Nanobody substitutions against a bacterial phosphohistidine phosphatase

The surface that this nanobody covered on bacterial phosphohistidine phosphatase was built from helices and their adjoining loops. Several arginines stood among hydrophobic side chains there, with a few acidic residues nearby.

Target sequence: MKRISLLRHAKSSWDHPGLADFDRPLNQRGRRDAPEMGRRFKARGQIPDLIITSPALRAITTARMAARQMGFPEGNIIEEHALYHANASRILAIVQSLESYAEHVMLIGHNPGFNDLANRLSEARIDNLPTAAVFCVDFDVEDWSDIGTGQGRFVYFDCPKRPFQN

Starting nanobody: EVQLVESGGGLVKPGGSLRLSCAASGFTFSEYDQFWFRQAPGKEREFVSAIWSDDNTRYADSVKGRFTISRDNAKNSLYLQMNSLRAEDTAVYYCVTFILIGGVWTDYWGQGTLVTVSS

Backbone model:
Amino acid sequence: MKRISLLRHAKSSWDHPGLADFDRPLNQRGRRDAPEMGRRFKARGQIPDLIITSPALRAITTARMAARQMGFPEGNIIEEHALYHANASRILAIVQSLESYAEHVMLIGHNPGFNDLANRLSEARIDNLPTAAVFCVDFDVEDWSDIGTGQGRFVYFDCPKRPFQN
Amino acid sequence: EVQLVESGGGLVKPGGSLRLSCAASGFTFSEYDQFWFRQAPGKEREFVSAIWSDDNTRYADSVKGRFTISRDNAKNSLYLQMNSLRAEDTAVYYCVTFILIGGVWTDYWGQGTLVTVSS
């Protein structure tokens, strides 16, 4: 069984009008939400074996802040440039290339590609994957190369605005 | 109050080296991630390097292998060792920290230090 958690990076700042998109940091809300979602992942027992993130500053910062709360070693986070503004097909190809030892991968990246992929993996549909939201899908396969569209079973969705009751 | 003060900028020839420093005060330095950003004339500000609270580091592709970020928590100081400098490294360099005070995250930027790489 393989599990994918799609995490959209937390909210970023536009308060620095000289910054390139790649270099935009998280804002106050993003810095509050990222560790909160990491705490929720730990409390739910949803700690991944593998974290792969877009290298954009807002994405890697989301990954590290969440990992700190989960007790996931931050040095084991993998930066994958192909996730930077990737479309759904590219994200899926990255997943399909993963080594079989990992059973639960968390990907951290950007809309619209993350929202689009979330809508392609199972019967579940969302209009918008908000910043710092997670969309989780299971697949009854032994190898990541066997992951395909429509084959997943929706597990859960969460976002900072939802009340957390563990 | 939080203060970040950069120093060590100056004029250097291509291929040369500089070491930038950032003296920090007003917060628990070791608990926060530390950043260098830069802004070249006529260009947008850009990320240069980070040192995370666990001492892991990250570099922009344009500076990997040439720049080294480090810190001394006992001295509340952040450093950027810049080697093999190129004309495109000419910029104002900023020390940046994001700090949680009273439940509010706030970004703090130093005044910047100018690095000029010219023959």
């Amino acid at each position: 069984m393989k599990r994918i958690s799609l995490l959209r990076h937390a909210k970023s700042s536009w308060d620095h009008p000289g910054l390139a998109d790649f270099d935009r940091p998280l804002n106050q809300r993003g810095r509050r939400d990222a560790p909160e979602m990491g705490r929720r992942f730990k409390a739910r027992g949803q700690i991944p074996d593998l974290i792969i993130t877009s290298p954009a500053l807002r994405a890697i910062t989301t990954a590290r802040m969440a990992a700190r709360q989960m007790g996931f070693p931050e040095g084991n986070i993998i930066e994958e440039h192909a996730l930077y503004h990737a479309n759904a097909s590219r994200i899926l190809a990255i997943v399909q290339s993963l080594e079989s030892y990992a059973e639960h991968v968390m990907l951290i990246g950007h809309n619209p590609g993350f929202n689009d992929l979330a809508n392609r993996l199972s019967e579940a549909r969302i209009d918008n994957l908000p910043t710092a939201a997670v969309f989780c899908v299971d697949f009854d396969v032994e190898d990541w190369s066997d992951i395909g569209t429509g084959q997943g079973r929706f597990v859960y969705f969460d976002c900072p605005k939802r009340p957390f009751q563990n | 109050e939080v203060q970040l003060v950069e120093s060590g900028g100056g004029l250097v020839k291509p291929g040369g080296s500089l070491r930038l420093s950032c003296a920090a005060s007003g917060f628990t330095f070791s608990e926060y991630d530390q950043f260098w950003f830069r802004q070249a004339p006529g260009k947008e500000r850009e990320f240069v390097s980070a040192i995370w609270s666990d001492d892991n580091t990250r570099y922009a592709d344009s500076v990997k292998g040439r720049f080294t970020i480090s810190r001394d928590n006992a001295k509340n100081s952040l450093y950027l060792q810049m080697n093999s400098l190129r004309a495109e490294d000419t910029a104002v360099y900023y020390c940046v920290t994001f700090i949680l005070i009273g439940g509010v995250w706030t970004d703090y930027w130093g005044q910047g230090t100018l690095v000029t790489v010219s023959s």

The binder's framework lay against the target loop around Gly18 and Leu19, while CDR3 met target Gln28 and Arg31. CDR1 reached target Arg68, and CDR2 covered Ile60 and Arg64. No assay was involved: all structures and binding outcomes here were computational predictions. Each candidate was made from the best design so far, the incumbent, and compared with it.

1. Ser53→Leu changed a CDR2 residue that only grazed target Arg68. The substitution was computed to be about neutral, so the starting design remained the incumbent. Leucine did settle against Arg68, but the added contact brought no evident advantage in this background.

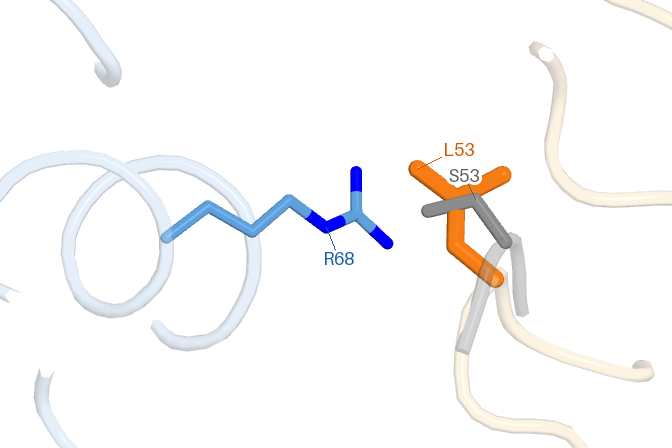
Ser53→Leu beside target Arg68, with the old side chain in gray, the new one in orange and the target in blue. The close-ups each come from a single predicted structure, whose polar contacts are dashed; a bond that most other predictions lack is treated as absent in the text.

2. Arg58→Lys in CDR2 came with Trp105→Gln in CDR3. Binder Arg58 had hydrogen-bonded to the backbone of target Pro55, rested on Ile60 and formed a salt bridge with Glu79, while Trp105 lay against target Gln28, Arg31 and Met65. The pair was computed to be unfavorable and was dropped. This candidate could not be placed reliably on the target. Losing the broad indole ring was a plausible cause, although this comparison could not separate the two substitutions.

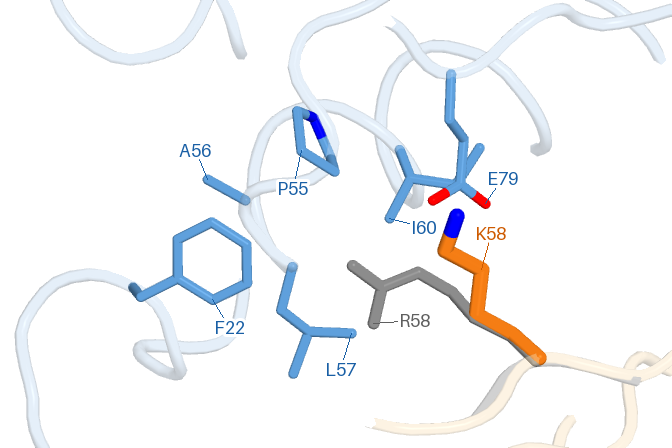
Arg58→Lys, laid onto the earlier design's pose, with target Phe22, Pro55, Ala56, Leu57, Ile60 and Glu79.

3. Ser53→Leu and Arg58→Lys were combined, replacing the serine that brushed target Arg68 and the arginine that engaged Pro55, Ile60 and Glu79. Together they were computed to be strongly favorable, and this candidate became the incumbent. Leu53 leaned on Arg68, and Lys58 kept all of the arginine's interactions. Since Leu53 alone had been neutral, lysine made the difference, at least with leucine present. Its smaller charged group may have fitted better between the Pro55 backbone and Glu79, but the contacts did not explain so large a gain.

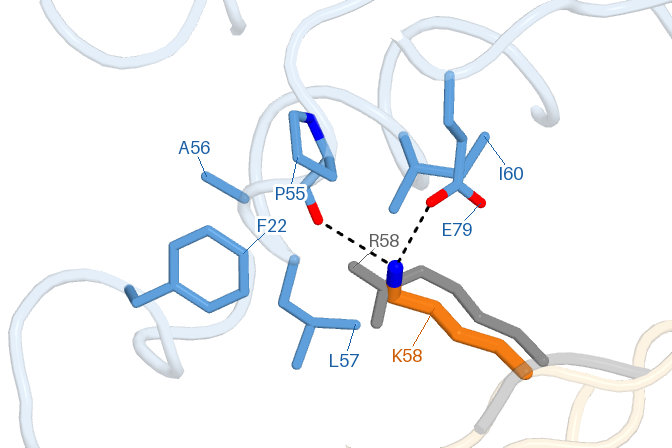
Arg58→Lys among target Phe22, Pro55, Ala56, Leu57, Ile60 and Glu79.

4. Asp55→Gly removed a CDR2 side chain that had no lasting contact with the target. It was computed to be unfavorable, and Asp55 stayed. Glycine made no lasting contact either, so any explanation was indirect: aspartate may have supported the loop's shape or supplied useful negative charge near an arginine-rich surface.

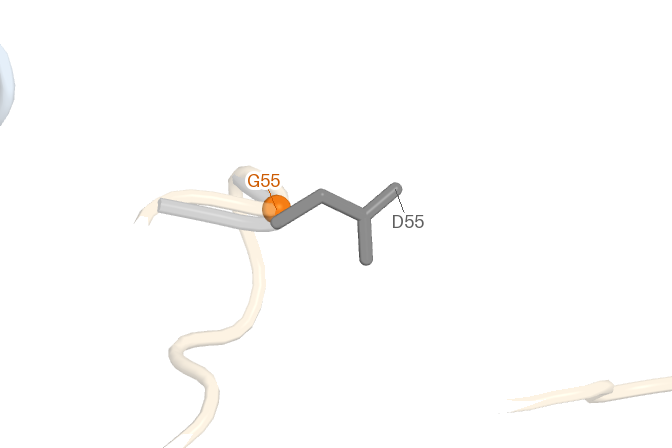
Asp55→Gly, with no target residue close enough to be drawn.

5. Leu53→Trp put a large aromatic group where leucine had rested on target Arg68. The change was computed to be strongly unfavorable, leaving the incumbent in place. No dependable binding pose emerged. Tryptophan often stacks well on arginine, but its rigid rings may have been too bulky for this spot.

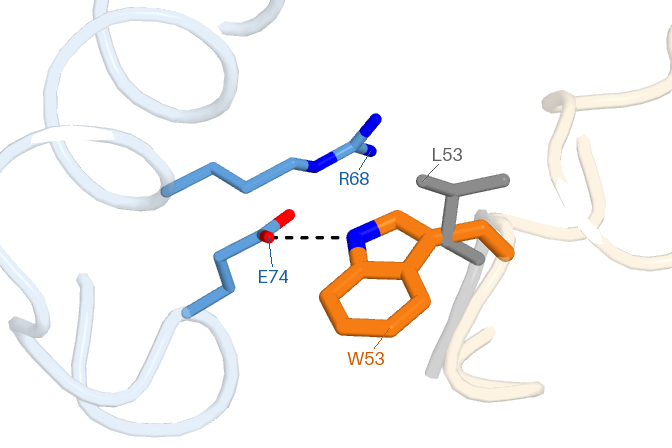
Leu53→Trp near target Arg68 and Glu74.

6. Leu53→Tyr was paired with Ile101→Leu. Binder Leu53 had contacted target Arg68, whereas Ile101 in CDR3 had no consistent partner. Computed to be strongly unfavorable, the candidate was set aside. Tyr53 still lay against Arg68 and added a hydrogen bond to target Glu74, while Leu101 remained unengaged. These contacts did not account for the loss, which could have come from either substitution.

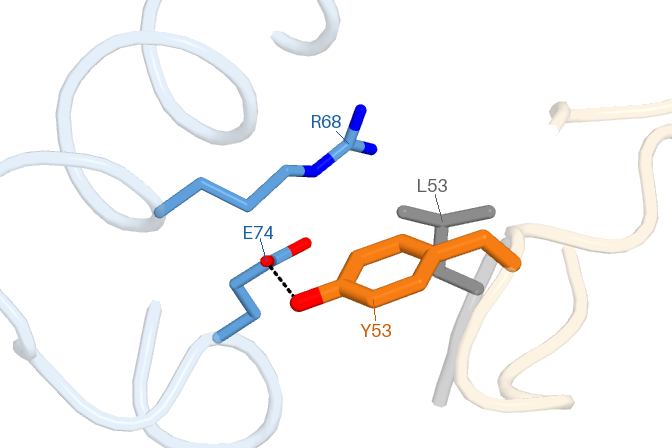
Leu53→Tyr with target Arg68 and Glu74.

7. Trp52→Glu exchanged the CDR2 ring that covered target Ile60 and Arg64 for an acidic side chain. This was computed to be highly unfavorable, and Trp52 was retained. The binder's position became uncertain. Although glutamate could in principle pair with Arg64, the site probably needed a broad, nonpolar face over the isoleucine and the arginine's side chain.

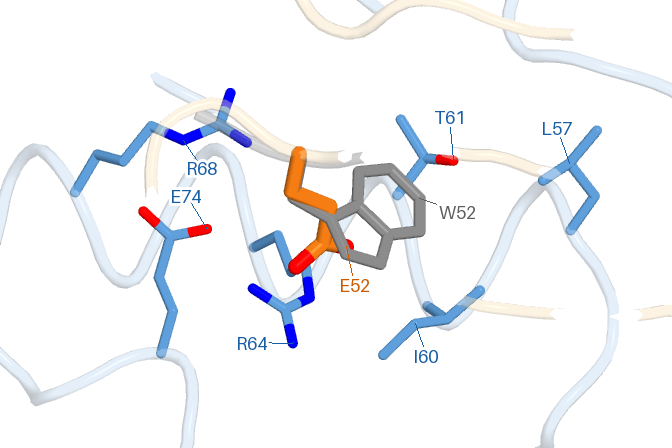
Trp52→Glu, laid onto the earlier design's pose, with target residues including Ile60, Thr61 and Arg64.

8. Leu53→Arg introduced a positive charge at the position that touched target Arg68. The incumbent held, as the substitution was computed to be strongly unfavorable. Binder Arg53 ended up close to Arg68, suggesting that a nonpolar contact had been traded for repulsion between like charges.

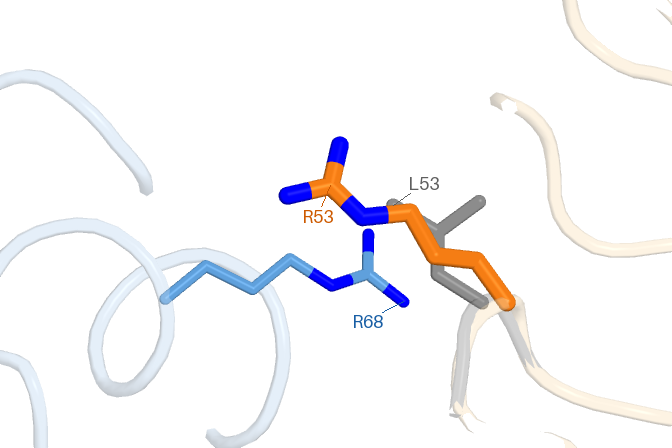
Leu53→Arg next to target Arg68.

9. Trp105→Thr shortened a CDR3 residue that, in the incumbent, spread across target Gln28, Arg31 and Met65. It also hydrogen-bonded to the backbone of Arg31 and, through its own backbone, to Gln28. The effect was computed to be unfavorable by a wide margin, so Trp105 stayed. The variant had no well-defined placement. A small, branched threonine probably could not span this patch, which also fitted the earlier result for the pair containing Gln105.

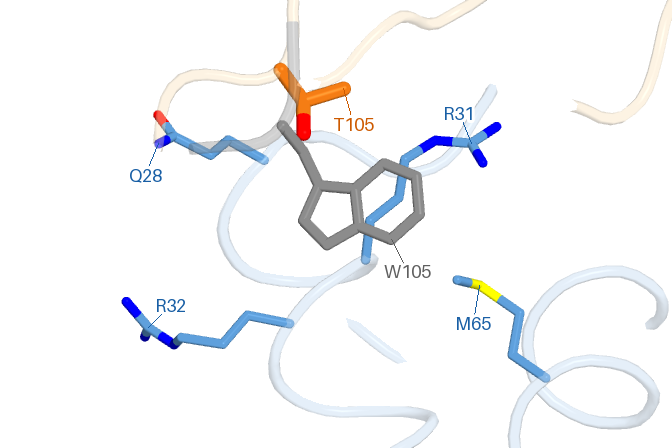
Trp105→Thr with target Gln28, Arg31, Arg32 and Met65.

10. Asn56→Gly removed a CDR2 side chain in glancing contact with target Arg64 and Gly75. The substitution was computed to be favorable and joined Leu53 and Lys58 in a new incumbent. Gly56 only skimmed Arg64, so no added contact explained the gain. Glycine tolerates backbone angles that other residues find costly, and it may have let the loop sit more comfortably.

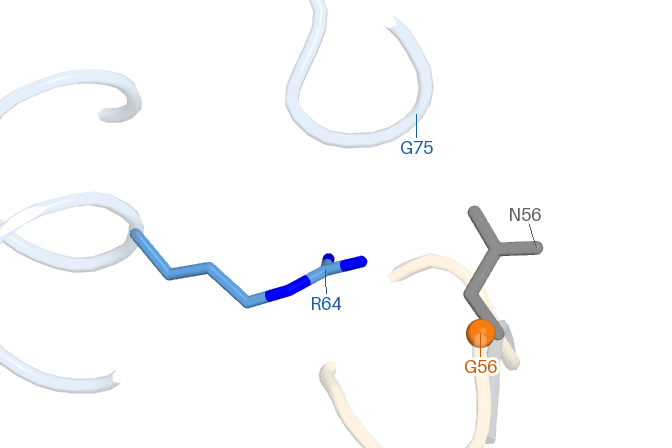
Asn56→Gly near target Arg64 and Gly75.

11. Leu53→Ser restored the starting residue in place of the leucine lying on target Arg68. The reversion was computed to be unfavorable and was not kept. Serine made only faint contact with target Arg68 and Glu74. Leucine's packing therefore appeared useful alongside Lys58 and Gly56, even though it had made no clear difference in the starting design. The value of a side chain can depend on its neighbors.

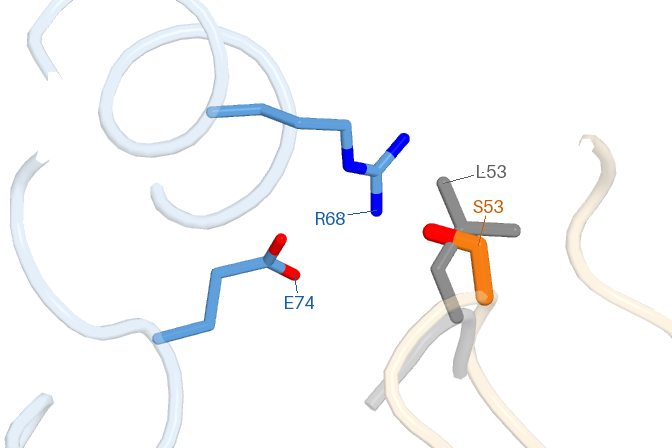
Leu53→Ser beside target Arg68 and Glu74.

12. Trp52→Glu and Lys58→Tyr altered CDR2 together. The tryptophan had covered target Ile60 and Arg64, and the lysine had engaged the Pro55 backbone, Ile60 and Glu79. This combination was computed to be strongly unfavorable and was discarded. No trustworthy pose was found. Tyrosine could not supply lysine's salt bridge, but Glu52 had already been very damaging alone, so the tyrosine's own effect remained unknown.

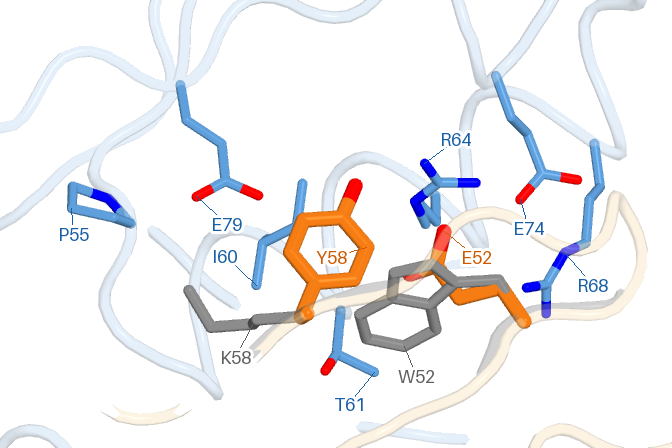
Trp52→Glu and Lys58→Tyr, laid onto the earlier design's pose, with target residues including Pro55, Ile60, Arg64 and Glu79.

13. Asp33→Leu replaced the CDR1 carboxylate that formed a salt bridge with target Arg68. Leucine here was computed to be strongly unfavorable, and the incumbent kept Asp33. The complex could no longer be modelled with confidence. Loss of the charge pair was the likely reason: Arg68 accepted a nonpolar neighbor at binder position 53 but seemed to need its acidic partner at position 33.

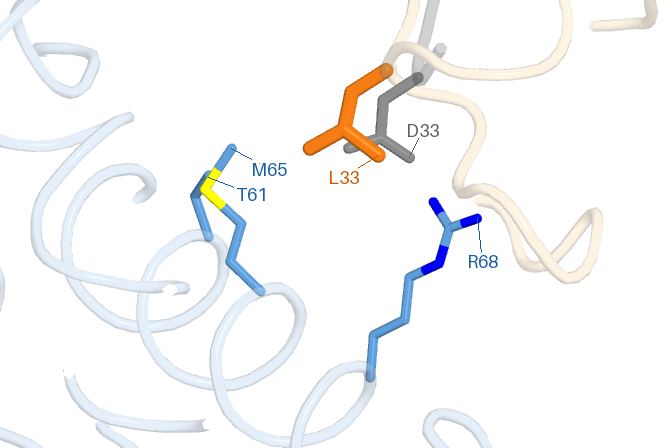
Asp33→Leu with target Thr61, Met65 and Arg68.

14. Glu31→Asp shortened a CDR1 residue with no persistent target contact, while Leu53→Tyr replaced the leucine against target Arg68. The two were computed to be unfavorable together, and neither was carried forward. Asp31 found no steady partner. Tyr53 pressed against target Arg68 and Glu74 and hydrogen-bonded to the latter. Both candidates containing Tyr53 had thus fared poorly despite this bond, hinting that an aromatic ring suited the position badly, though neither tested tyrosine alone.

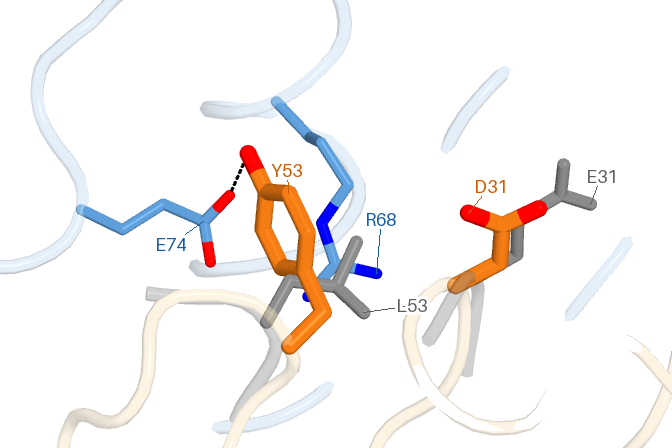
Leu53→Tyr and Glu31→Asp, with target Arg68 and Glu74.

15. Trp52→Arg was combined with Lys58→Met, replacing the ring over target Ile60 and Arg64 and the lysine that met Pro55, Ile60 and Glu79. The result was computed to be very unfavorable, and the incumbent stood. The binding arrangement was unresolved. Arg52 might have repelled target Arg64, and methionine lacked the charged group to pair with Glu79, but the loss could not be assigned to either one.

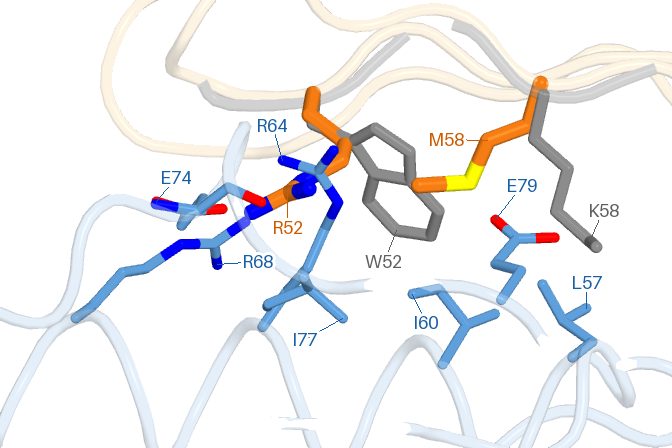
Lys58→Met and Trp52→Arg, laid onto the earlier design's pose, with target residues including Ile60, Arg64 and Glu79.

The best design overall was candidate 10, carrying Ser53→Leu, Asn56→Gly and Arg58→Lys. It was computed to be far more favorable than the starting nanobody, and its interface was predicted with confidence.

Final sequence: EVQLVESGGGLVKPGGSLRLSCAASGFTFSEYDQFWFRQAPGKEREFVSAIWLDDGTKYADSVKGRFTISRDNAKNSLYLQMNSLRAEDTAVYYCVTFILIGGVWTDYWGQGTLVTVSS

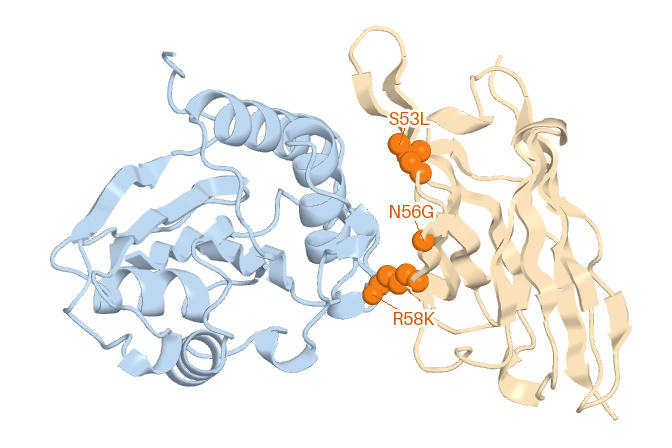
The whole final complex, with the target in pale blue, the binder in pale orange and the side chains that differ from the start as orange spheres.

For this target, the predictions favored tryptophans at binder positions 52 and 105, the first over target Ile60 and Arg64 and the second across Gln28, Arg31 and Met65. They also favored complementary charges, with binder Asp33 facing target Arg68 and binder Lys58 facing Glu79. Lysine was preferred to arginine there when Leu53 was present. Binder Phe98 on target Pro25 and Arg31, Asp54 paired with target Arg64, and the framework contacts around target Leu19 and Asp23 completed the modelled interface, but were never varied.

Within CDR2, the predictions preferred a medium-sized nonpolar leucine at 53, aspartate over glycine at 55, and glycine over asparagine at 56. They argued against replacing either tryptophan with a smaller polar or charged residue, removing the acid at 33, or placing a positive charge or a bulky aromatic at 53, beside target Arg68.